# Side-chain swaps in a nanobody designed against glutathione S-transferase Y-2

The target is the GST N-terminal domain of glutathione S-transferase Y-2 from Pichia kudriavzevii.

Target sequence: TFATVYIKPHTPRGDWLASLGQYVGLEIKTVDYKSAEASKFEELFPLKRVPALVTPNGFQLTELIAIVEYIVAKGSKPE

Starting nanobody, numbered sequentially along the chain: QVQLVESGGGLVQAGGSLRLSCAVSGRISNIILAGWFRQAPGKEREFVATILWRNDSALYADSVKGRFTISRDTAKNMVFLQMNSLKIEDTALYYCAVLRLGRDPGRPGREADFYWGQGTQVTVSS

The two are predicted to dock like this:
Amino acid sequence: TFATVYIKPHTPRGDWLASLGQYVGLEIKTVDYKSAEASKFEELFPLKRVPALVTPNGFQLTELIAIVEYIVAKGSKPE
Amino acid sequence: QVQLVESGGGLVQAGGSLRLSCAVSGRISNIILAGWFRQAPGKEREFVATILWRNDSALYADSVKGRFTISRDTAKNMVFLQMNSLKIEDTALYYCAVLRLGRDPGRPGREADFYWGQGTQVTVSS
Repeated sequence: TFATVYIKPHTPRGDWLASLGQYVGLEIKTVDYKSAEASKFEELFPLKRVPALVTPNGFQLTELIAIVEYIVAKGSKPE
Repeated sequence: QVQLVESGGGLVQAGGSLRLSCAVSGRISNIILAGWFRQAPGKEREFVATILWRNDSALYADSVKGRFTISRDTAKNMVFLQMNSLKIEDTALYYCAVLRLGRDPGRPGREADFYWGQGTQVTVSS
């Protein structure tokens, strides 16, 4: 898994980040920010805002546009 | 700033087909993704399909794979959803959506904006 993104499900902002990852060749795991799987969310992101991205090595990124740009930059060059 | 107008919904018998259209207008530069979502009565809105604006790469919800096809016409700024082999559970209000990511000349940084249409009703009867 390239990164985990905490999201609010059933919104374009949340649901489309995994789709964007797939289109650029990155495995993005999405987690409902209110689910039991999101137990670390509030510790990792004190402002409690979604979407919020974390990588396996602990890199954290917030704000939708930054996350979109990060995923695109790390993915395949679609040129 | 971006307007989305869906059409093509209606009443159809199970097993039938419908083609939804979505006209995209306004500030249409730098659209990255287009897609369809749906909301059945008493349920939350759910993902149906998405397509990359620059090519034909598409992703579908498992419940519609093999039956629905998303497409787009970048010259006319249209998004389509061909729905075949319709089931009663496909009954829902269908929303077109786009993600725009661009740089505006008078603003620092980039913007990511999501836009929704008002929806078009699809009703599948037995």

All structures and binding changes here are computed predictions, and none has been confirmed by measurement.

## Trial 1

N55->D and S57->I alter CDR2 of the starting nanobody, whose pose is too uncertain to assign contacts. Does predicted binding get better or worse?

Result: Worse, most likely. The variant has no reliable pose either, so contacts cannot explain the drop. The starting design remains the parent sequence, the best so far and the base for the next swaps.

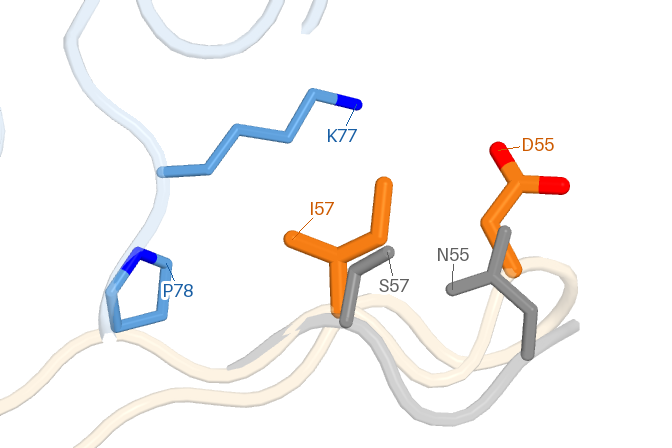
S57->I and N55->D near target K77 and P78, with the old binder laid onto the new pose (old side chains gray, new ones orange, target residues blue). Here and below, any dashes link polar atoms that lie close in one sampled model; some don't hold up in repeat predictions, and the text doesn't count them.

## Trial 2

L33->M in CDR1 joins L52->F and N55->D in CDR2, all at positions with no known contacts yet. Say whether these swaps raise predicted binding.

Result: They do, and all three enter the parent sequence. A pose emerges in which M33 packs against target W16, F52 lies against target L20 and Y23, and D55 touches and hydrogen-bonds to that same tyrosine. Covering this largely hydrophobic helix face probably helps, though no single swap can be credited.

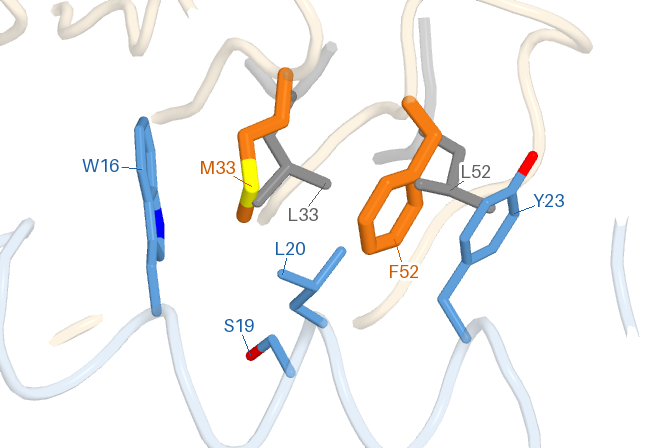
L52->F and L33->M with target W16, S19, L20 and Y23.

## Trial 3

F52->S replaces the ring resting on target L20 and Y23, while D113->V changes a CDR3 residue touching target I65. Is the variant predicted to outperform the parent sequence?

Result: No, it underperforms badly, and both swaps are dropped. The pose becomes uncertain. Serine is probably too small and polar to cover the patch that phenylalanine does, although D113->V may share the blame.

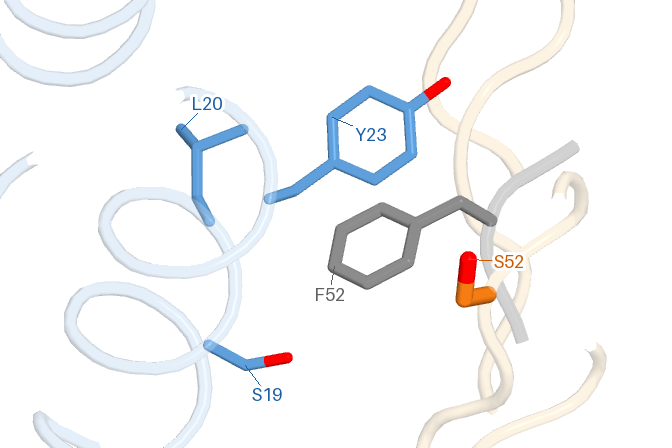
F52->S with target S19, L20 and Y23.

## Trial 4

F114->V shrinks a CDR3 side chain that contacts target P12, R13, W16 and L64. How does predicted binding shift, if at all?

Result: It shifts upward, and V114 is carried forward. Valine keeps only the contact with target P12, but binder F37 now reaches target T11 and D15. Binder T50 trades its hydrogen bond to target W16 for packing, A97 eases away from that ring, and binder R54 loses a hydrogen bond to the target P78 backbone. The smaller residue may let the nanobody's framework settle closer.

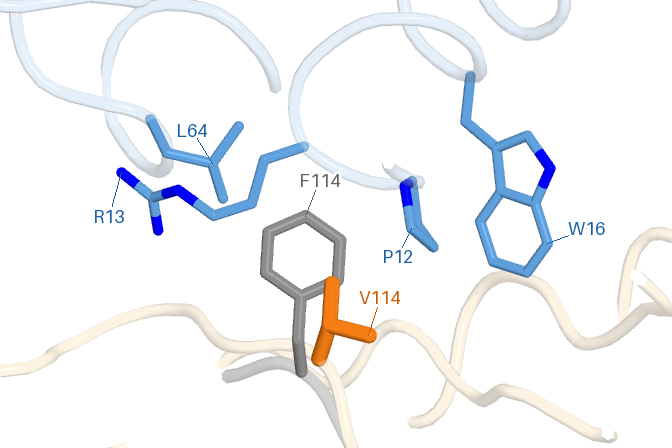
F114->V with target P12, R13, W16 and L64.

## Trial 5

A34->K, T50->F and A97->F enlarge three binder residues around target W16. T50 packs against it, A34 grazes it, and A97 grazes both it and target P12. Do the predictions make this variant worth pursuing?

Result: No, it is expected to bind far worse, and the parent sequence stands. No dependable pose remains. Crowding around the tryptophan is a likely cause, but the three effects cannot be separated.

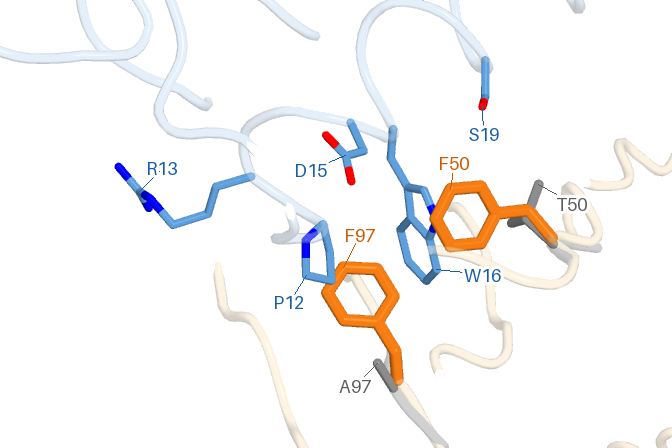
T50->F and A97->F laid onto the earlier pose, with target P12, R13, D15, W16 and S19.

## Trial 6

F52->N changes the residue now covering target S19, L20 and Y23, and E111->R reverses the charge of a CDR3 residue touching target I65. Is the target predicted to be held more firmly?

Result: No, much less firmly, and neither swap is kept. The model cannot place the binder with confidence. As in trial 3, a small polar replacement for F52 accompanies a large loss, which suggests that the ring matters.

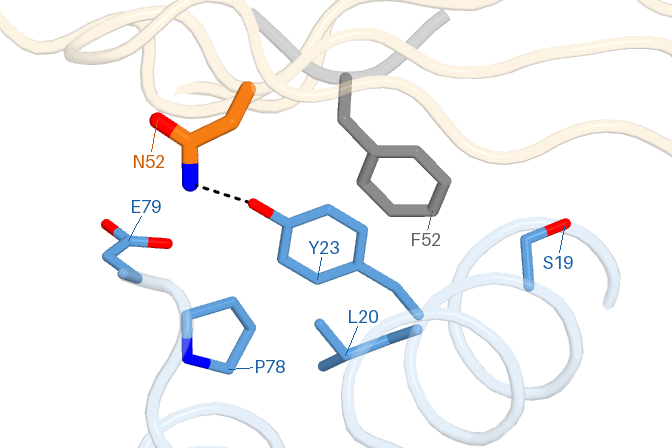
F52->N with target S19, L20, Y23, P78 and E79.

## Trial 7

The swaps are A34->T, L59->Y and D113->L. Binder A34 brushes target W16, L59 rests on target S19 and Q22, and D113 now has no lasting contact. Does predicted binding get better or worse?

Result: Most likely neither, so the parent sequence stays. Y59 adds a contact with target Y23, and binder F47 gains one with target D15. T34 still only brushes the tryptophan, and L113 makes no steady contact. These positions seem tolerant, unless opposing effects cancel.

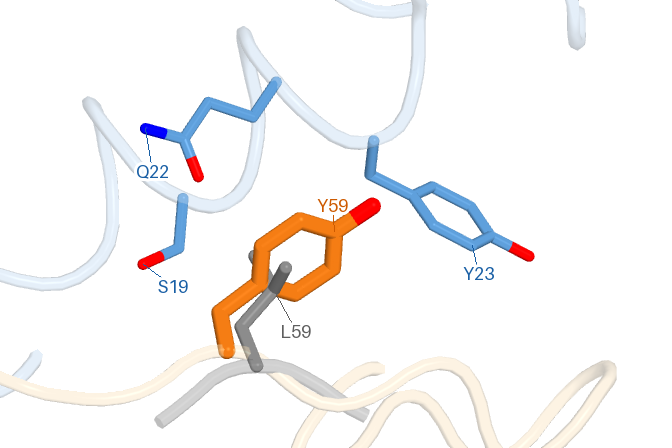
L59->Y with target S19, Q22 and Y23.

## Trial 8

A97->M lengthens a CDR3 side chain that lightly touches target P12 and W16. Say whether it raises predicted binding.

Result: It doesn't; it lowers it sharply, and alanine stays. This swap alone leaves the pose unresolved. Methionine is hydrophobic enough to suit proline and tryptophan, so the likely problem is lack of room.

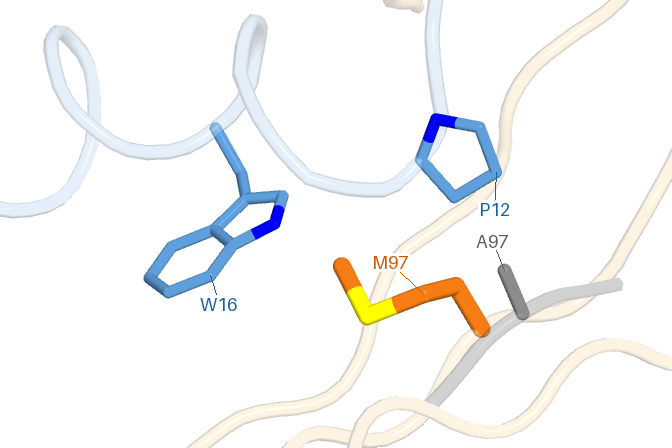
A97->M with target P12 and W16.

## Trial 9

G35->P and L101->P place prolines in CDR1 and CDR3. Binder G35 skims target W16, while L101 packs against target I65 and V68. Is this variant expected to outperform the parent sequence?

Result: No, it underperforms and is set aside. Its pose is uncertain. Proline restricts the backbone and lacks an amide hydrogen, so either swap could distort the binder, and losing leucine's hydrophobic reach may also hurt.

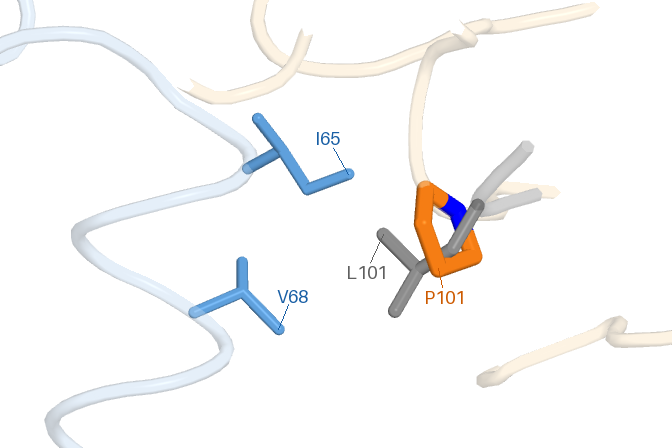
L101->P laid onto the earlier pose, with target I65 and V68.

## Trial 10

I32->F changes a CDR1 residue that just reaches target V68. It comes with E111->R, at the position touching target I65. Which way does predicted binding shift, if at all?

Result: It shifts strongly upward, and both swaps join the parent sequence. F32 packs against target L20, while R111 only skims target I65. Binder R110 forms a salt bridge with target E69, A97 closes on target W16, and F52 gives up target S19.

The new ring may fill a hydrophobic gap, and removing a negative charge may favor the approach to target E69, but neither swap is tested alone. The large loss in trial 6 now looks more attributable to F52->N.

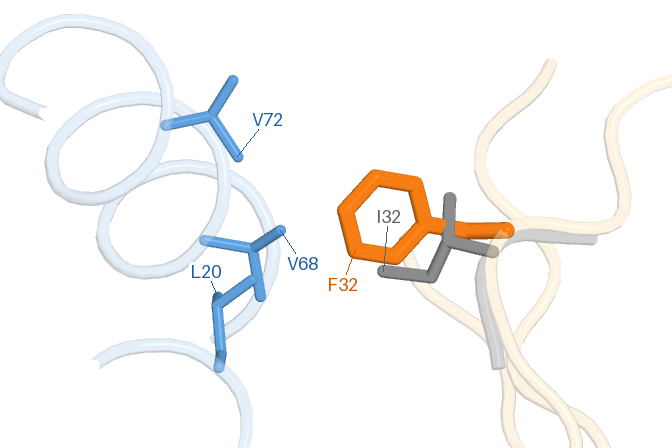
I32->F with target L20, V68 and V72.

## Trial 11

M33->Y puts an aromatic ring where methionine packs against target W16. Is this variant worth pursuing for predicted binding?

Result: No, it is modelled as binding far worse, and M33 stays. Y33 still contacts the tryptophan and hydrogen-bonds to its backbone, and binder T50 also gains a hydrogen bond to that residue. Binder F32 picks up target V68, while L101 moves from there to target I65. These contacts do not explain the loss, though a rigid, bulky ring may fit poorly here.

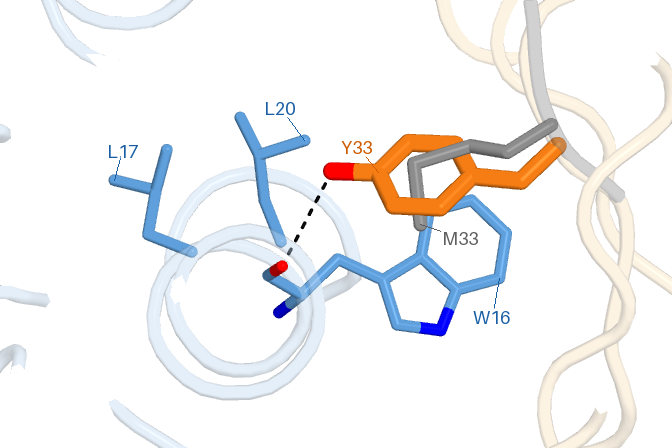
M33->Y with target W16, L17 and L20.

## Trial 12

A97->W and V98->I enlarge neighboring CDR3 residues. A97 now packs against target W16, which V98 touches only lightly. Does the model predict a firmer hold on the target?

Result: No, a much weaker one, and the pair is discarded. W97 contacts target P12 and W16, while I98 has no steady partner. Binder M33 gains target L20 and T50 gains target S19, but binder F37 loses target T11, D15 and W16. The large ring probably wedges the framework away, in keeping with the other enlargements at position 97.

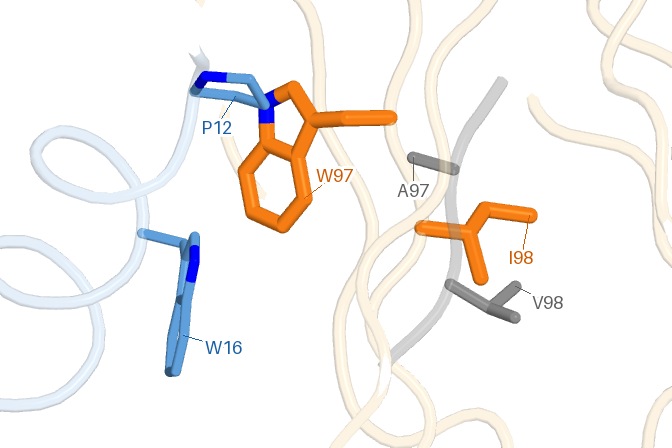
A97->W and V98->I with target P12 and W16.

## Trial 13

M33->N shortens the residue lying against target W16 and makes it polar. L59->I reshapes the one resting on target S19 and Q22. Does predicted binding get better or worse?

Result: Better, most likely, and both swaps are carried forward. N33 and I59 keep their predecessors' partners. Binder D55 gains a salt bridge with target K77, binder R45 hydrogen-bonds to the target H10 backbone, and F32 takes over target V68 from binder L101. A small adjustment in seating may underlie the gain, with neither swap isolated.

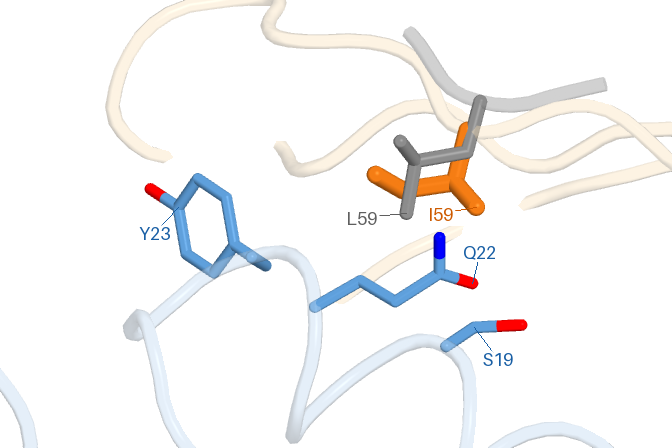
L59->I with target S19, Q22 and Y23.

## Trial 14

The swaps are N33->A, F52->I and V114->E. Binder N33 contacts target W16, F52 covers target L20 and Y23, and V114 sits on target P12. Say whether they raise predicted binding.

Result: They don't; they lower it greatly, and none is kept. A33 retains target W16, and E114 retains target P12 while adding packing and a backbone hydrogen bond with target R13. However, I52 no longer reaches target L20. Binder F32 loses target V72, L101 loses target I65, and the salt bridge from D55 disappears. Thinner hydrophobic coverage plausibly outweighs the contacts gained here and elsewhere.

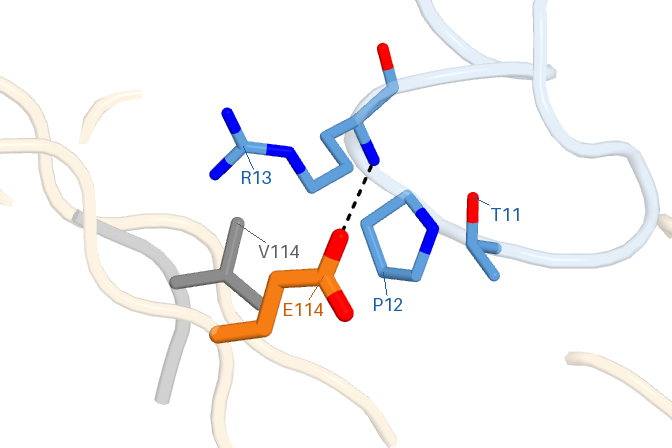
V114->E with target T11, P12 and R13.

## Trial 15

A97->M is tried on the current parent sequence, where the alanine packs against target W16. Is the variant predicted to outperform its parent?

Result: No, it underperforms by a wide margin, and A97 stays. As in trial 8, the binder has no trustworthy pose. The intervening swaps have apparently opened no room for a longer side chain.

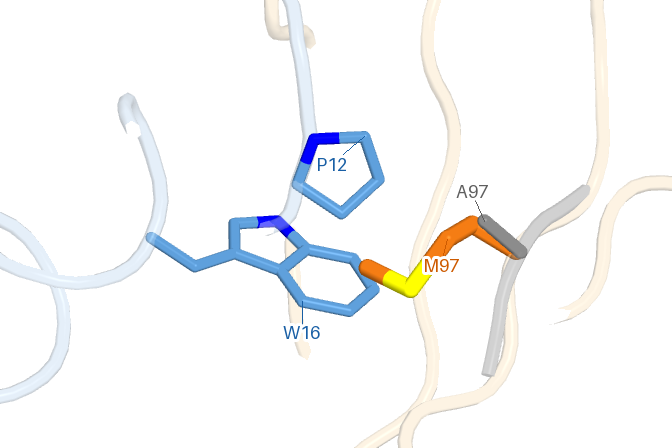
A97->M laid onto the earlier pose, with target P12 and W16.

## Trial 16

G35->L adds a side chain where glycine grazes target W16, and S57->R lengthens a CDR2 residue touching target Y23. How does predicted binding shift, if at all?

Result: It shifts far downward, and the parent sequence is retained. L35 packs against target P12 and W16, and R57 forms a salt bridge and a backbone hydrogen bond with target E79. The whole pose moves, however. Binder F32 exchanges target L20 and V72 for I65, and N33 leaves target W16 as binder F52 reaches it. Added bulk may force a poorer fit, though either swap could be responsible.

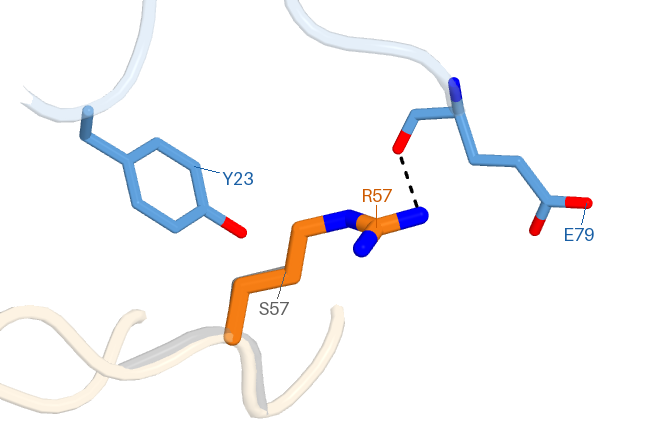
S57->R with target Y23 and E79, the old binder laid onto the new pose.

## The best design

The best design comes from trial 13 and carries I32->F, L33->N, L52->F, N55->D, L59->I, E111->R and F114->V. It has a confidently modelled interface and is predicted to bind far better than the starting nanobody.

Final sequence: QVQLVESGGGLVQAGGSLRLSCAVSGRISNIFNAGWFRQAPGKEREFVATIFWRDDSAIYADSVKGRFTISRDTAKNMVFLQMNSLKIEDTALYYCAVLRLGRDPGRPGRRADVYWGQGTQVTVSS

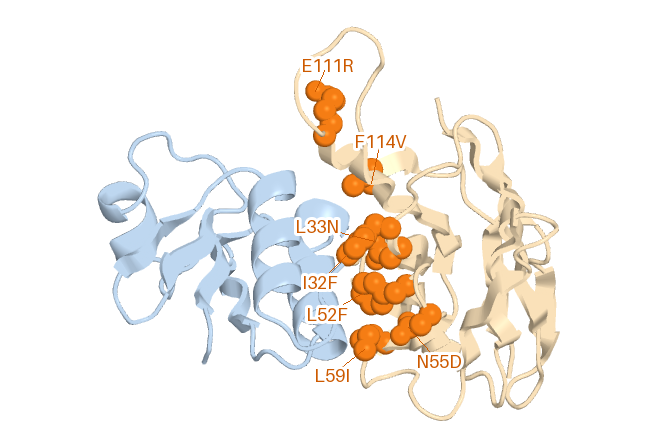
The whole final complex, with the target pale blue, the binder pale orange and side chains that differ from the start as orange spheres.

## What this target wants from a binder

The predictions favor a close fit around target W16, supplied by binder N33, F37, F47, T50, A97 and L99. Position 97 does best as alanine, and both variants replacing G35 fare worse. Beside target P12, valine at binder position 114 is preferred to phenylalanine.

Aromatic bulk is favored at binder positions 32 and 52, with F32 on target L20, V68 and V72, and F52 on target L20 and Y23, although these positions only change alongside others. Binder L101 and A112 extend the hydrophobic cover to target I65, and I59 rests on target S19 and Q22. Complementary charges complete the modelled interface: binder D55 pairs with target K77 and hydrogen-bonds to target Y23, while binder R110 pairs with target E69.

The predictions argue against enlarging position 97, putting tyrosine at 33, giving up the ring at 52, or introducing prolines at 35 and 101 together. They also warn against chasing extra hydrogen bonds or salt bridges at the expense of the existing packing.